Mutating a minibinder against a UspA-like protein

The target, a universal stress protein UspA-like protein from Thiotrichales, offers a chemically mixed site. Aromatic and aliphatic side chains lie among glutamates, lysines and histidines, so a binder has to cover a greasy surface while accommodating the polar groups around it. The starting design is a helical minibinder of 68 residues. All structures and effects here are computed, and none has been confirmed by experiment.

Target sequence: MLPNVRKILYATDMGENADIVFRYAISLTHRYNAHLTLVHVTEQLGTFGEALFEAHFPEEKAKQMHTEAVEKVQKKMQSELEAFCINELKNSEVTQHLVESITVIEGHSPAQAIVDYAKTQEIDMIVMGTREHTALGELFIGSVARRVTQLSAIPVLIVPIQSNTSNEES

Starting binder: MIKLEDVDYRNMSNEEFKKAIAKFLSELSGVDEEEIYKLLENLSMNDRKSVMIQLGVIKDYYEEEKEQ

Predicted starting complex, target first:
């Protein structure tokens, strides 16, 4: 029996060329008559941020400041992800309802967080772009994308993107 | 003294980015830069935009406490 692709996850860094990767994800979602889940993984500074506050403020104040800082980062990242999605879809009514979920998740290991979230949401396919470039303008698969392909039990589509926008020279 | 707006995080190597962060946090907190770098050494810096936002939040809290 052929695999059924009903849920597609796009893990985005909201970087300069994330719109290109998003459009591939939307195109696949439309073609499969599926639904798209948009995810951004926020890396927390972990216990470092907590320790930094505790070094300079009383323990109760430091814990409160750390909790508030985490919440503020979460809200800001969620708002930016929602704005990114709205901006990319504003001229297409057909594609607006394809996006089922827009979510920021937290993880010390972004690749593991993406794979775990995909499993929890019963995702059938993951779409990601590349994130690294060299000083020579060459694109390489980023460490997160490479790690996701190693960890994932479902198909992963890697969309290559250029991280340099000033490439009028050849 | 490093300013966040002067960090060109998109064009740095991972090591350069971690060192810039350690220097920024050291100047902000007074904690030794090398000790901060060791805490950052094993962290993934693949989402540098998120890291920059977190640094801004930390800076805002330190500046608010100095207003006292």
């Amino acid at each position: 029996m052929l695999p059924n692709v009903r849920k597609i996850l796009y893990a985005t860094d909201m970087g300069e060329n994330a719109d290109i990767v998003f459009r591939y994800a939307i195109s696949l979602t439309h073609r499969y008559n599926a639904h798209l889940t948009l995810v951004h993984v926020t890396e927390q500074l972990g216990t470092f941020g907590e320790a930094l506050f505790e070094a300079h403020f009383p323990e109760e104040k430091a814990k409160q400041m750390h909790t508030e800082a985490v919440e503020k980062v979460q809200k800001k990242m969620q708002s930016e992800l929602e704005a990114f999605c709205i901006n990319e879809l504003k001229n297409s009514e057909v594609t607006q309802h394809l996006v089922e979920s827009i979510t920021v998740i937290e993880g010390h290991s972004p690749a593991q967080a993406i794979v775990d979230y995909a499993k929890t949401q019963e995702i059938d396919m993951i779409v990601m772009g590349t994130r690294e470039h060299t000083a020579l303008g060459e694109l390489f698969i980023g460490s997160v994308a490479r790690r996701v392909t190693q960890l994932s039990a479902i198909p992963v589509l890697i969309v290559p993107i250029q991280s340099n926008t000033s490439n009028e020279e050849s | 003294m490093i300013k966040l707006e002067d960090v060109d995080y998109r064009n740095m190597s991972n090591e350069e980015f971690k060192k810039a962060i350690a220097k920024f946090l050291s100047e902000l907190s007074g904690v030794d830069e090398e000790e901060i770098y060791k805490l950052l050494e094993n962290l993934s810096m693949n989402d540098r935009k998120s890291v920059m936002i977190q640094l801004g939040v930390i800076k805002d809290y330190y500046e608010e406490e100095k207003e006292q």

At the outset, the binder's first two helices cover target F48, and a loop hydrogen-bonds to target H40 and E43. Its third helix runs along the target from E80 and M77 to F53 and F57. Each round mutates the current lead, initially this design, and is compared with it.

Round 1 is K19→R/S29→T, and the modeled complex suggests no real change in binding. Binder position 19 makes no lasting contact with either basic side chain. In the first helix, binder S29 has a backbone hydrogen bond to target H56, whereas threonine rests against that residue. The exchange seems even, and the lead stays.

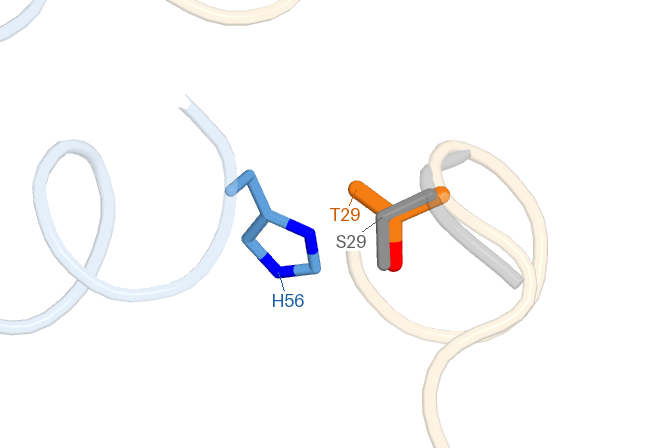
S29→T beside target H56, with the old binder laid onto the new pose; in close-ups the old side chain is gray, the new one orange and target residues blue. In every panel, a dashed line is a polar contact in that particular model; the text follows the consensus of the predictions, so the two can differ.

With S50→H/Q54→M in round 2, the binder is predicted to roughly match the current lead. In the lead's third helix, S50 grazes target H40, T42 and M77, while Q54 hydrogen-bonds to the backbone of target E43 and touches V73. Methionine cannot make that bond, but the variant's placement is too uncertain to say what replaces it. Neither mutation is kept.

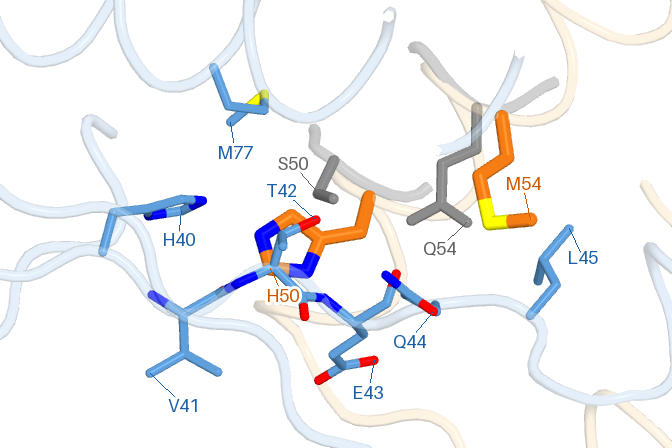
Q54→M and S50→H laid onto the earlier pose, near target H40 through L45 and M77.

In round 3, L40→V/I53→T yields a binder expected to grip about as firmly as the current lead. Binder V40, in the second helix, meets target F48, which leucine only brushed. Binder T53 keeps isoleucine's contacts with target K76 and M77. The pose shifts and binder Y62 gains a hydrogen bond to target H56, but without net benefit, so the lead stands.

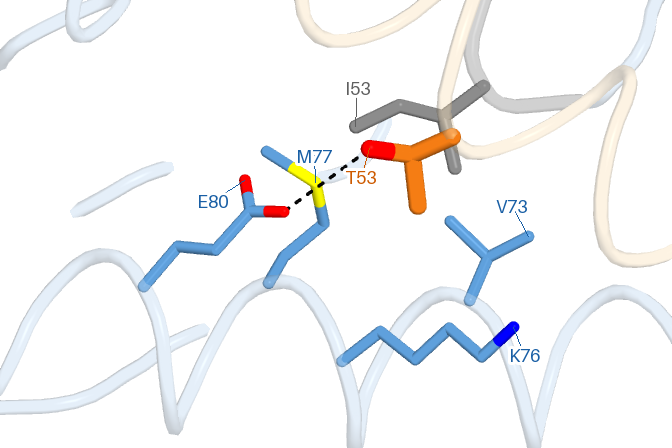
I53→T among target V73, K76, M77 and E80.

With V31→I/Y61→V in round 4, the binder appears in the model to outbind the current lead by a wide margin. In a binder loop, I31 settles against target L52, which valine hardly reached. Binder V61 gives up tyrosine's hydrogen bond to target E68 but keeps F53 and M65 and nestles against E68 and A69. A compact side chain may let the helix seat better, though this round cannot divide the credit. Elsewhere, binder L43 reaches target L45. This becomes the lead.

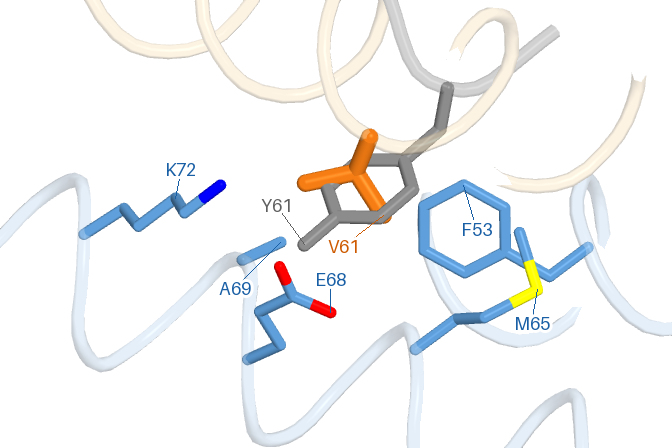
Y61→V among target F53, M65, E68, A69 and K72.

Round 5 evaluates R10→K/V57→T, and the computed call is neutral. Binder loop position 10 has no persistent contact either way. Binder V57 lies against target A69, K72, V73 and K76; threonine, similar in shape, keeps the first three and hydrogen-bonds to K76. The new bond may only repay the cost of burying a hydroxyl. The lead is unchanged.

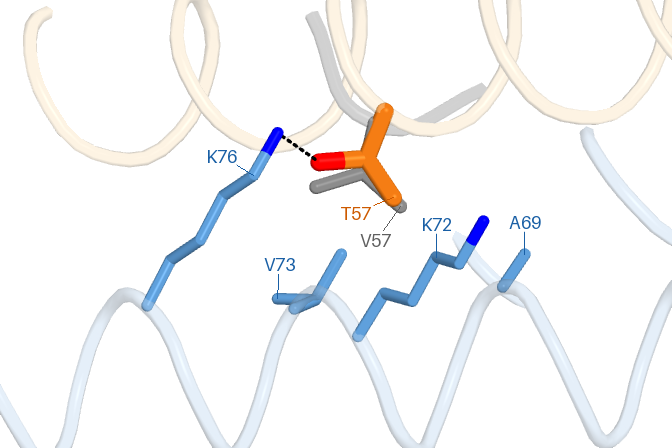
V57→T beside target A69, K72, V73 and K76.

For L40→E/Q54→N in round 6, the modeled complex suggests much looser binding. Binder L40 has no regular contact in this lead, but Q54 hydrogen-bonds to the backbone of target E43 and L45 and touches L45 and V73. Asparagine may be too short for those bonds, and glutamate may bring charge too near the greasy patch. The variant cannot be placed reliably, so both ideas remain conjecture. It is dropped.

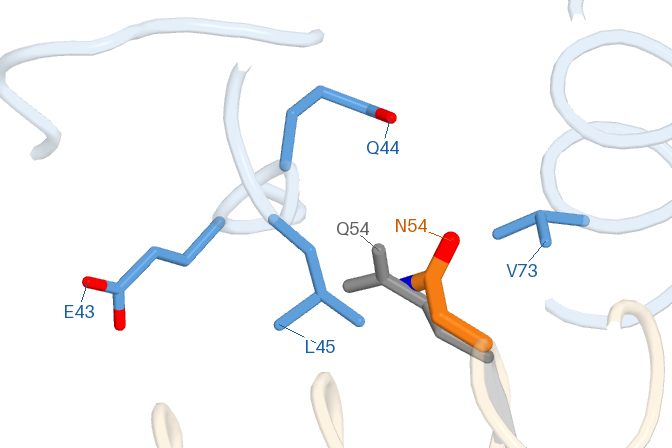
Q54→N laid onto the earlier pose, near target E43, Q44, L45 and V73.

With S29→L/V51→I in round 7, the binder is predicted to fall far short of the current lead. Binder S29 sits against target L52 and bonds through its backbone to H56, while binder V51 skims target L45. Both replacements add bulk and could crowd the interface, but no dependable pose emerges to show this. Both are discarded.

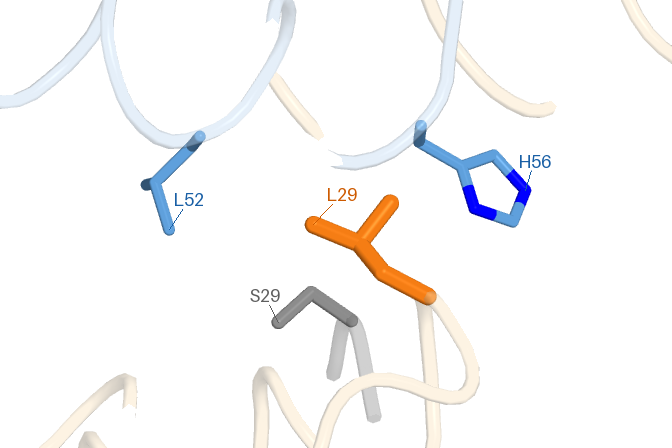
S29→L beside target L52 and H56.

In round 8, I31→K/D47→L/V61→W yields a binder expected to grip far less firmly. The mutations put a charge where binder I31 meets target L52, remove the carboxylate that hydrogen-bonds to target H40, and place a large indole against target F53, M65, E68 and A69. Any of these could hurt, and the unresolved pose singles out none. The lead stays.

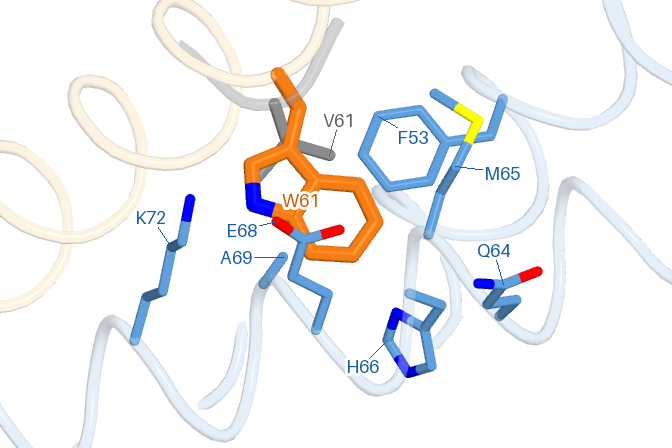
V61→W laid onto the earlier pose, near target F53, M65, E68, A69 and K72.

With I31→V alone in round 9, the binder appears in the model to match the current lead. Valine loses the contact with target L52 and only brushes A55. Because this reverses half of round 4 at no clear cost, that round's gain is best attributed to Y61→V. The lead keeps I31.

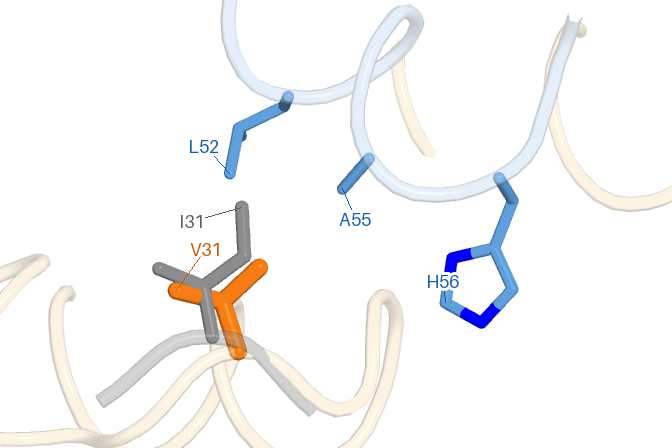
I31→V near target L52, A55 and H56.

Round 10 evaluates Q54→F, and the computed call is favorable. Glutamine's hydrogen bonds to the target backbone disappear, but the ring keeps target L45 and V73 and also reaches F48, H66 and A69. Filling this largely nonpolar pocket is apparently worth more than the bonds. Methionine brought no gain in round 2, albeit with a second mutation, so ring shape may matter too. Nearby, binder L25 and L39 pick up target L52 and A51, while binder I36 leaves target F48. F54 joins the lead.

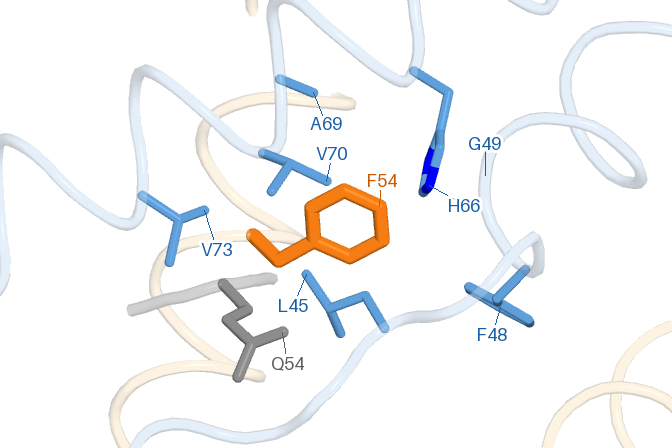
Q54→F among target L45, F48, G49, H66, A69, V70 and V73.

For N46→D/V61→I in round 11, the modeled complex suggests looser binding. Binder N46 has a backbone hydrogen bond to target E43 and leans on P110; aspartate makes only glancing contacts with these and with target S143, V144 and R147. Repulsion from E43 is a plausible reason. Binder I61 reaches target M65, E68, A69 and K72 as well as F53, valine's only partner in this lead. The loop therefore looks the likelier cause, and the pair is rejected.

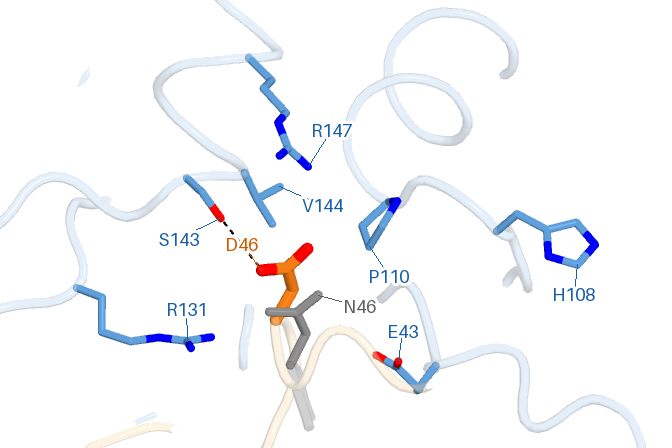
N46→D near target E43, H108, P110, R131, S143, V144 and R147.

With L43→Q/Y62→F in round 12, the binder is predicted to underperform the current lead. Binder Q43 keeps target F48 but loses L45. Binder F62 touches target L52, F53, H56 and F57, more widely than tyrosine did, yet lacks the hydroxyl to bond with H56. The binder loop also loses contacts with target T42, E43 and P110. Either mutation could be responsible, and neither is kept.

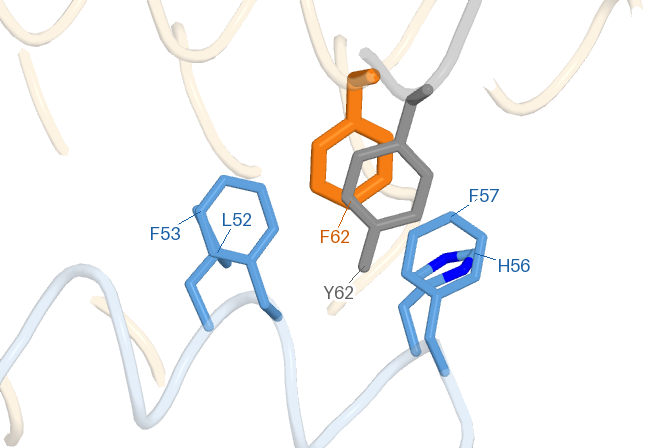
Y62→F beside target L52, F53, H56 and F57.

In round 13, V61→I/E64→R yields a binder expected to grip more firmly. Binder I61 again extends beyond target F53, to M65, E68 and A69. Binder E64 had no stable partner, whereas arginine forms a salt bridge with target E68, despite the like charge of target K72 nearby. Both changes are chemically reasonable, and their shares are unknown. The result adds to the suspicion on N46→D in round 11. Both enter the lead.

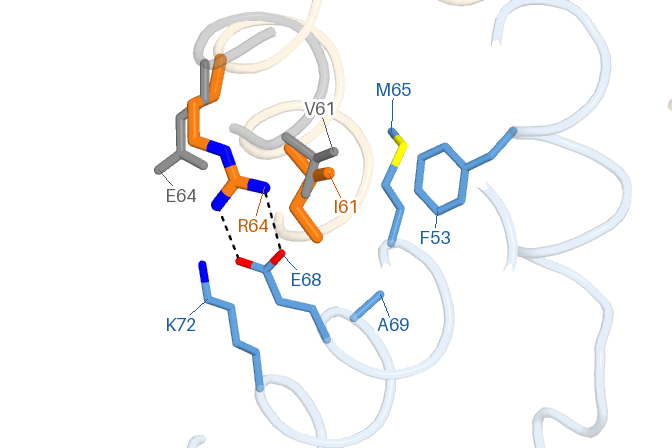
V61→I and E64→R near target F53, M65, E68, A69 and K72.

With L25→F in round 14, the binder appears in the model to equal the current lead. Leucine and phenylalanine at this first-helix position both lie against target F48 and L52. The larger ring finds no new partner, which may be why it adds nothing. L25 stays.

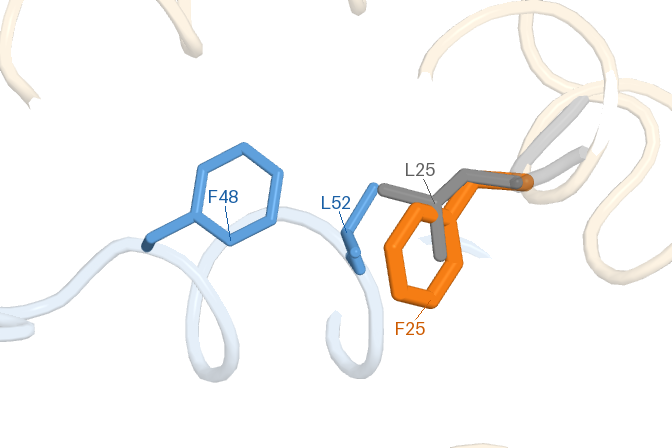
L25→F against target F48 and L52.

Round 15 evaluates I53→L/I61→R, and the computed call is strongly unfavorable. Binder L53 keeps isoleucine's contacts with target V73, K76 and M77. Binder R61 still touches target F53 and M65 and forms a salt bridge with E68, but loses A69, while binder R64 loses its own bridge to E68. The arginines seem to compete for one carboxylate, with a charge now occupying a mostly nonpolar seat. Position 61 is the likelier culprit, and the lead holds.

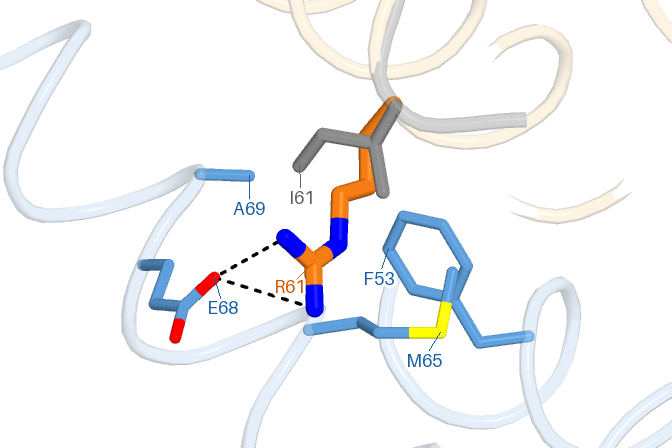
I61→R among target F53, M65, E68 and A69.

For L25→F/I53→M in round 16, the modeled complex suggests little change in binding. Binder F25 again covers target F48 and L52. Binder M53 keeps target K76 and M77 and trades V73 for E80, which it cannot pair with by charge. New nonpolar contacts with target L45 and F48 may be offset by losses at target L52, E43 and P110. Neither mutation is carried forward.

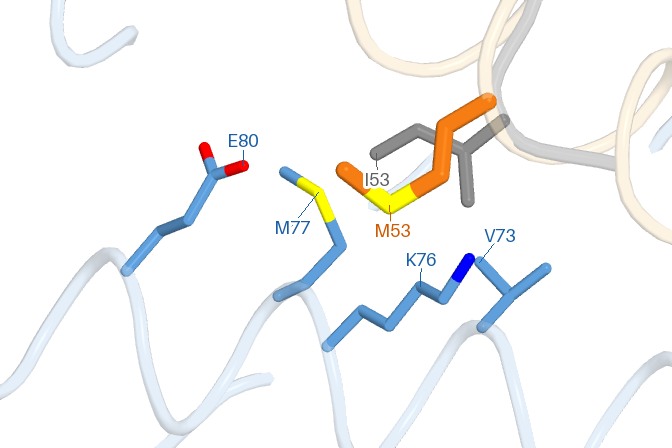
I53→M beside target V73, K76, M77 and E80.

With D47→F/S50→N/Y62→V in round 17, the binder is predicted to trail the current lead badly. Binder F47 touches target E43 but loses aspartate's hydrogen bond to H40 and its contact with T42. Binder N50 bonds to target H40 instead of the E43 backbone. Binder V62 retains only target F53, giving up L52, H56 and F57. The pose shifts, and binder S44 lets go of target E43. Both the polar network and the aromatic cover seem disrupted, so blame cannot be assigned to one mutation. The variant is dropped.

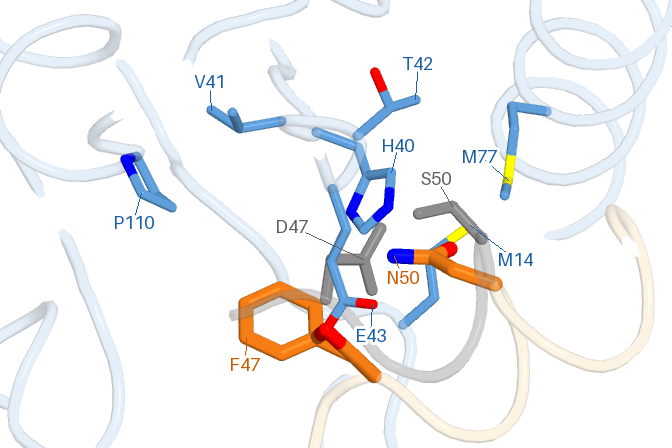
S50→N and D47→F near target H40, T42, E43, M77 and P110.

In round 18, S29→T/K49→L/I53→H yields a binder expected to grip more firmly. Binder T29 preserves the backbone hydrogen bond to target H56. Binder L49 abandons lysine's salt bridge with target E80 and lies against M77. Binder H53 keeps target K76 and M77, leaves V73 and hydrogen-bonds to E80. Histidine thus seems to take over the acid while leucine covers the methionine. S29→T was part of a neutral pair in round 1, which points toward the other two without isolating either. All three are kept.

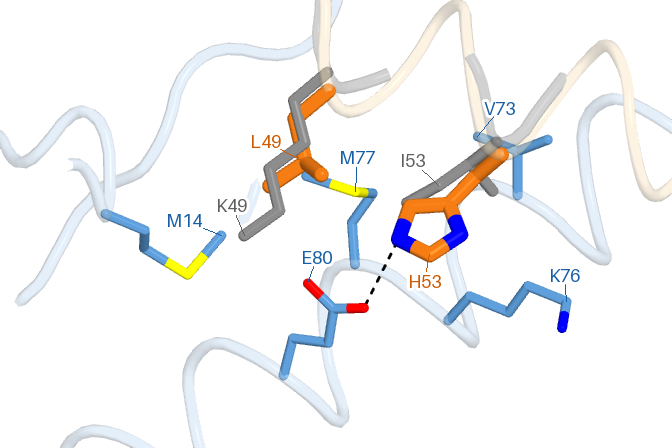
I53→H and K49→L near target M14, V73, K76, M77 and E80.

This lead is the best design overall, with a confidently modeled interface and far stronger predicted binding than the start. It carries S29→T/V31→I/K49→L/I53→H/Q54→F/Y61→I/E64→R.

Final binder: MIKLEDVDYRNMSNEEFKKAIAKFLSELTGIDEEEIYKLLENLSMNDRLSVMHFLGVIKDIYEREKEQ

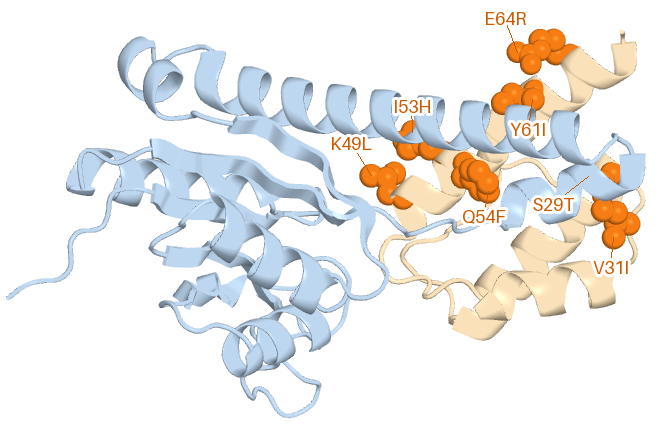
The final complex, with the target pale blue, the binder pale orange and side chains that differ from the start as orange spheres.

The predictions favor a nonpolar center held by the binder's third helix. The clearest preferences are phenylalanine at binder position 54, in the pocket lined by target L45, F48, A69 and V73, and a compact branched side chain at binder 61, near target M65 and A69. Tyrosine does less well at 61, and tryptophan and arginine appear only in much poorer variants. Binder L25, L39 and L43 cover the patch around target F48, while Y62 lies over target F53, H56 and F57. Extra bulk at binder 25 or 31 brings no clear gain.

Around that center, the predictions favor matched polar groups, although the evidence comes from combined mutations. The best design pairs binder R64 with target E68, and binder H53 with target E80, with binder L49 covering target M77. Binder S44, N46, D47 and S50 maintain hydrogen bonds around target H40 and E43. The changes to avoid are those seen in designs predicted to bind less well: an acid at binder 46, a hydrophobe at 47, a shorter amide at 54, loss of tyrosine at 62, and new charges or polar groups along the greasy patch.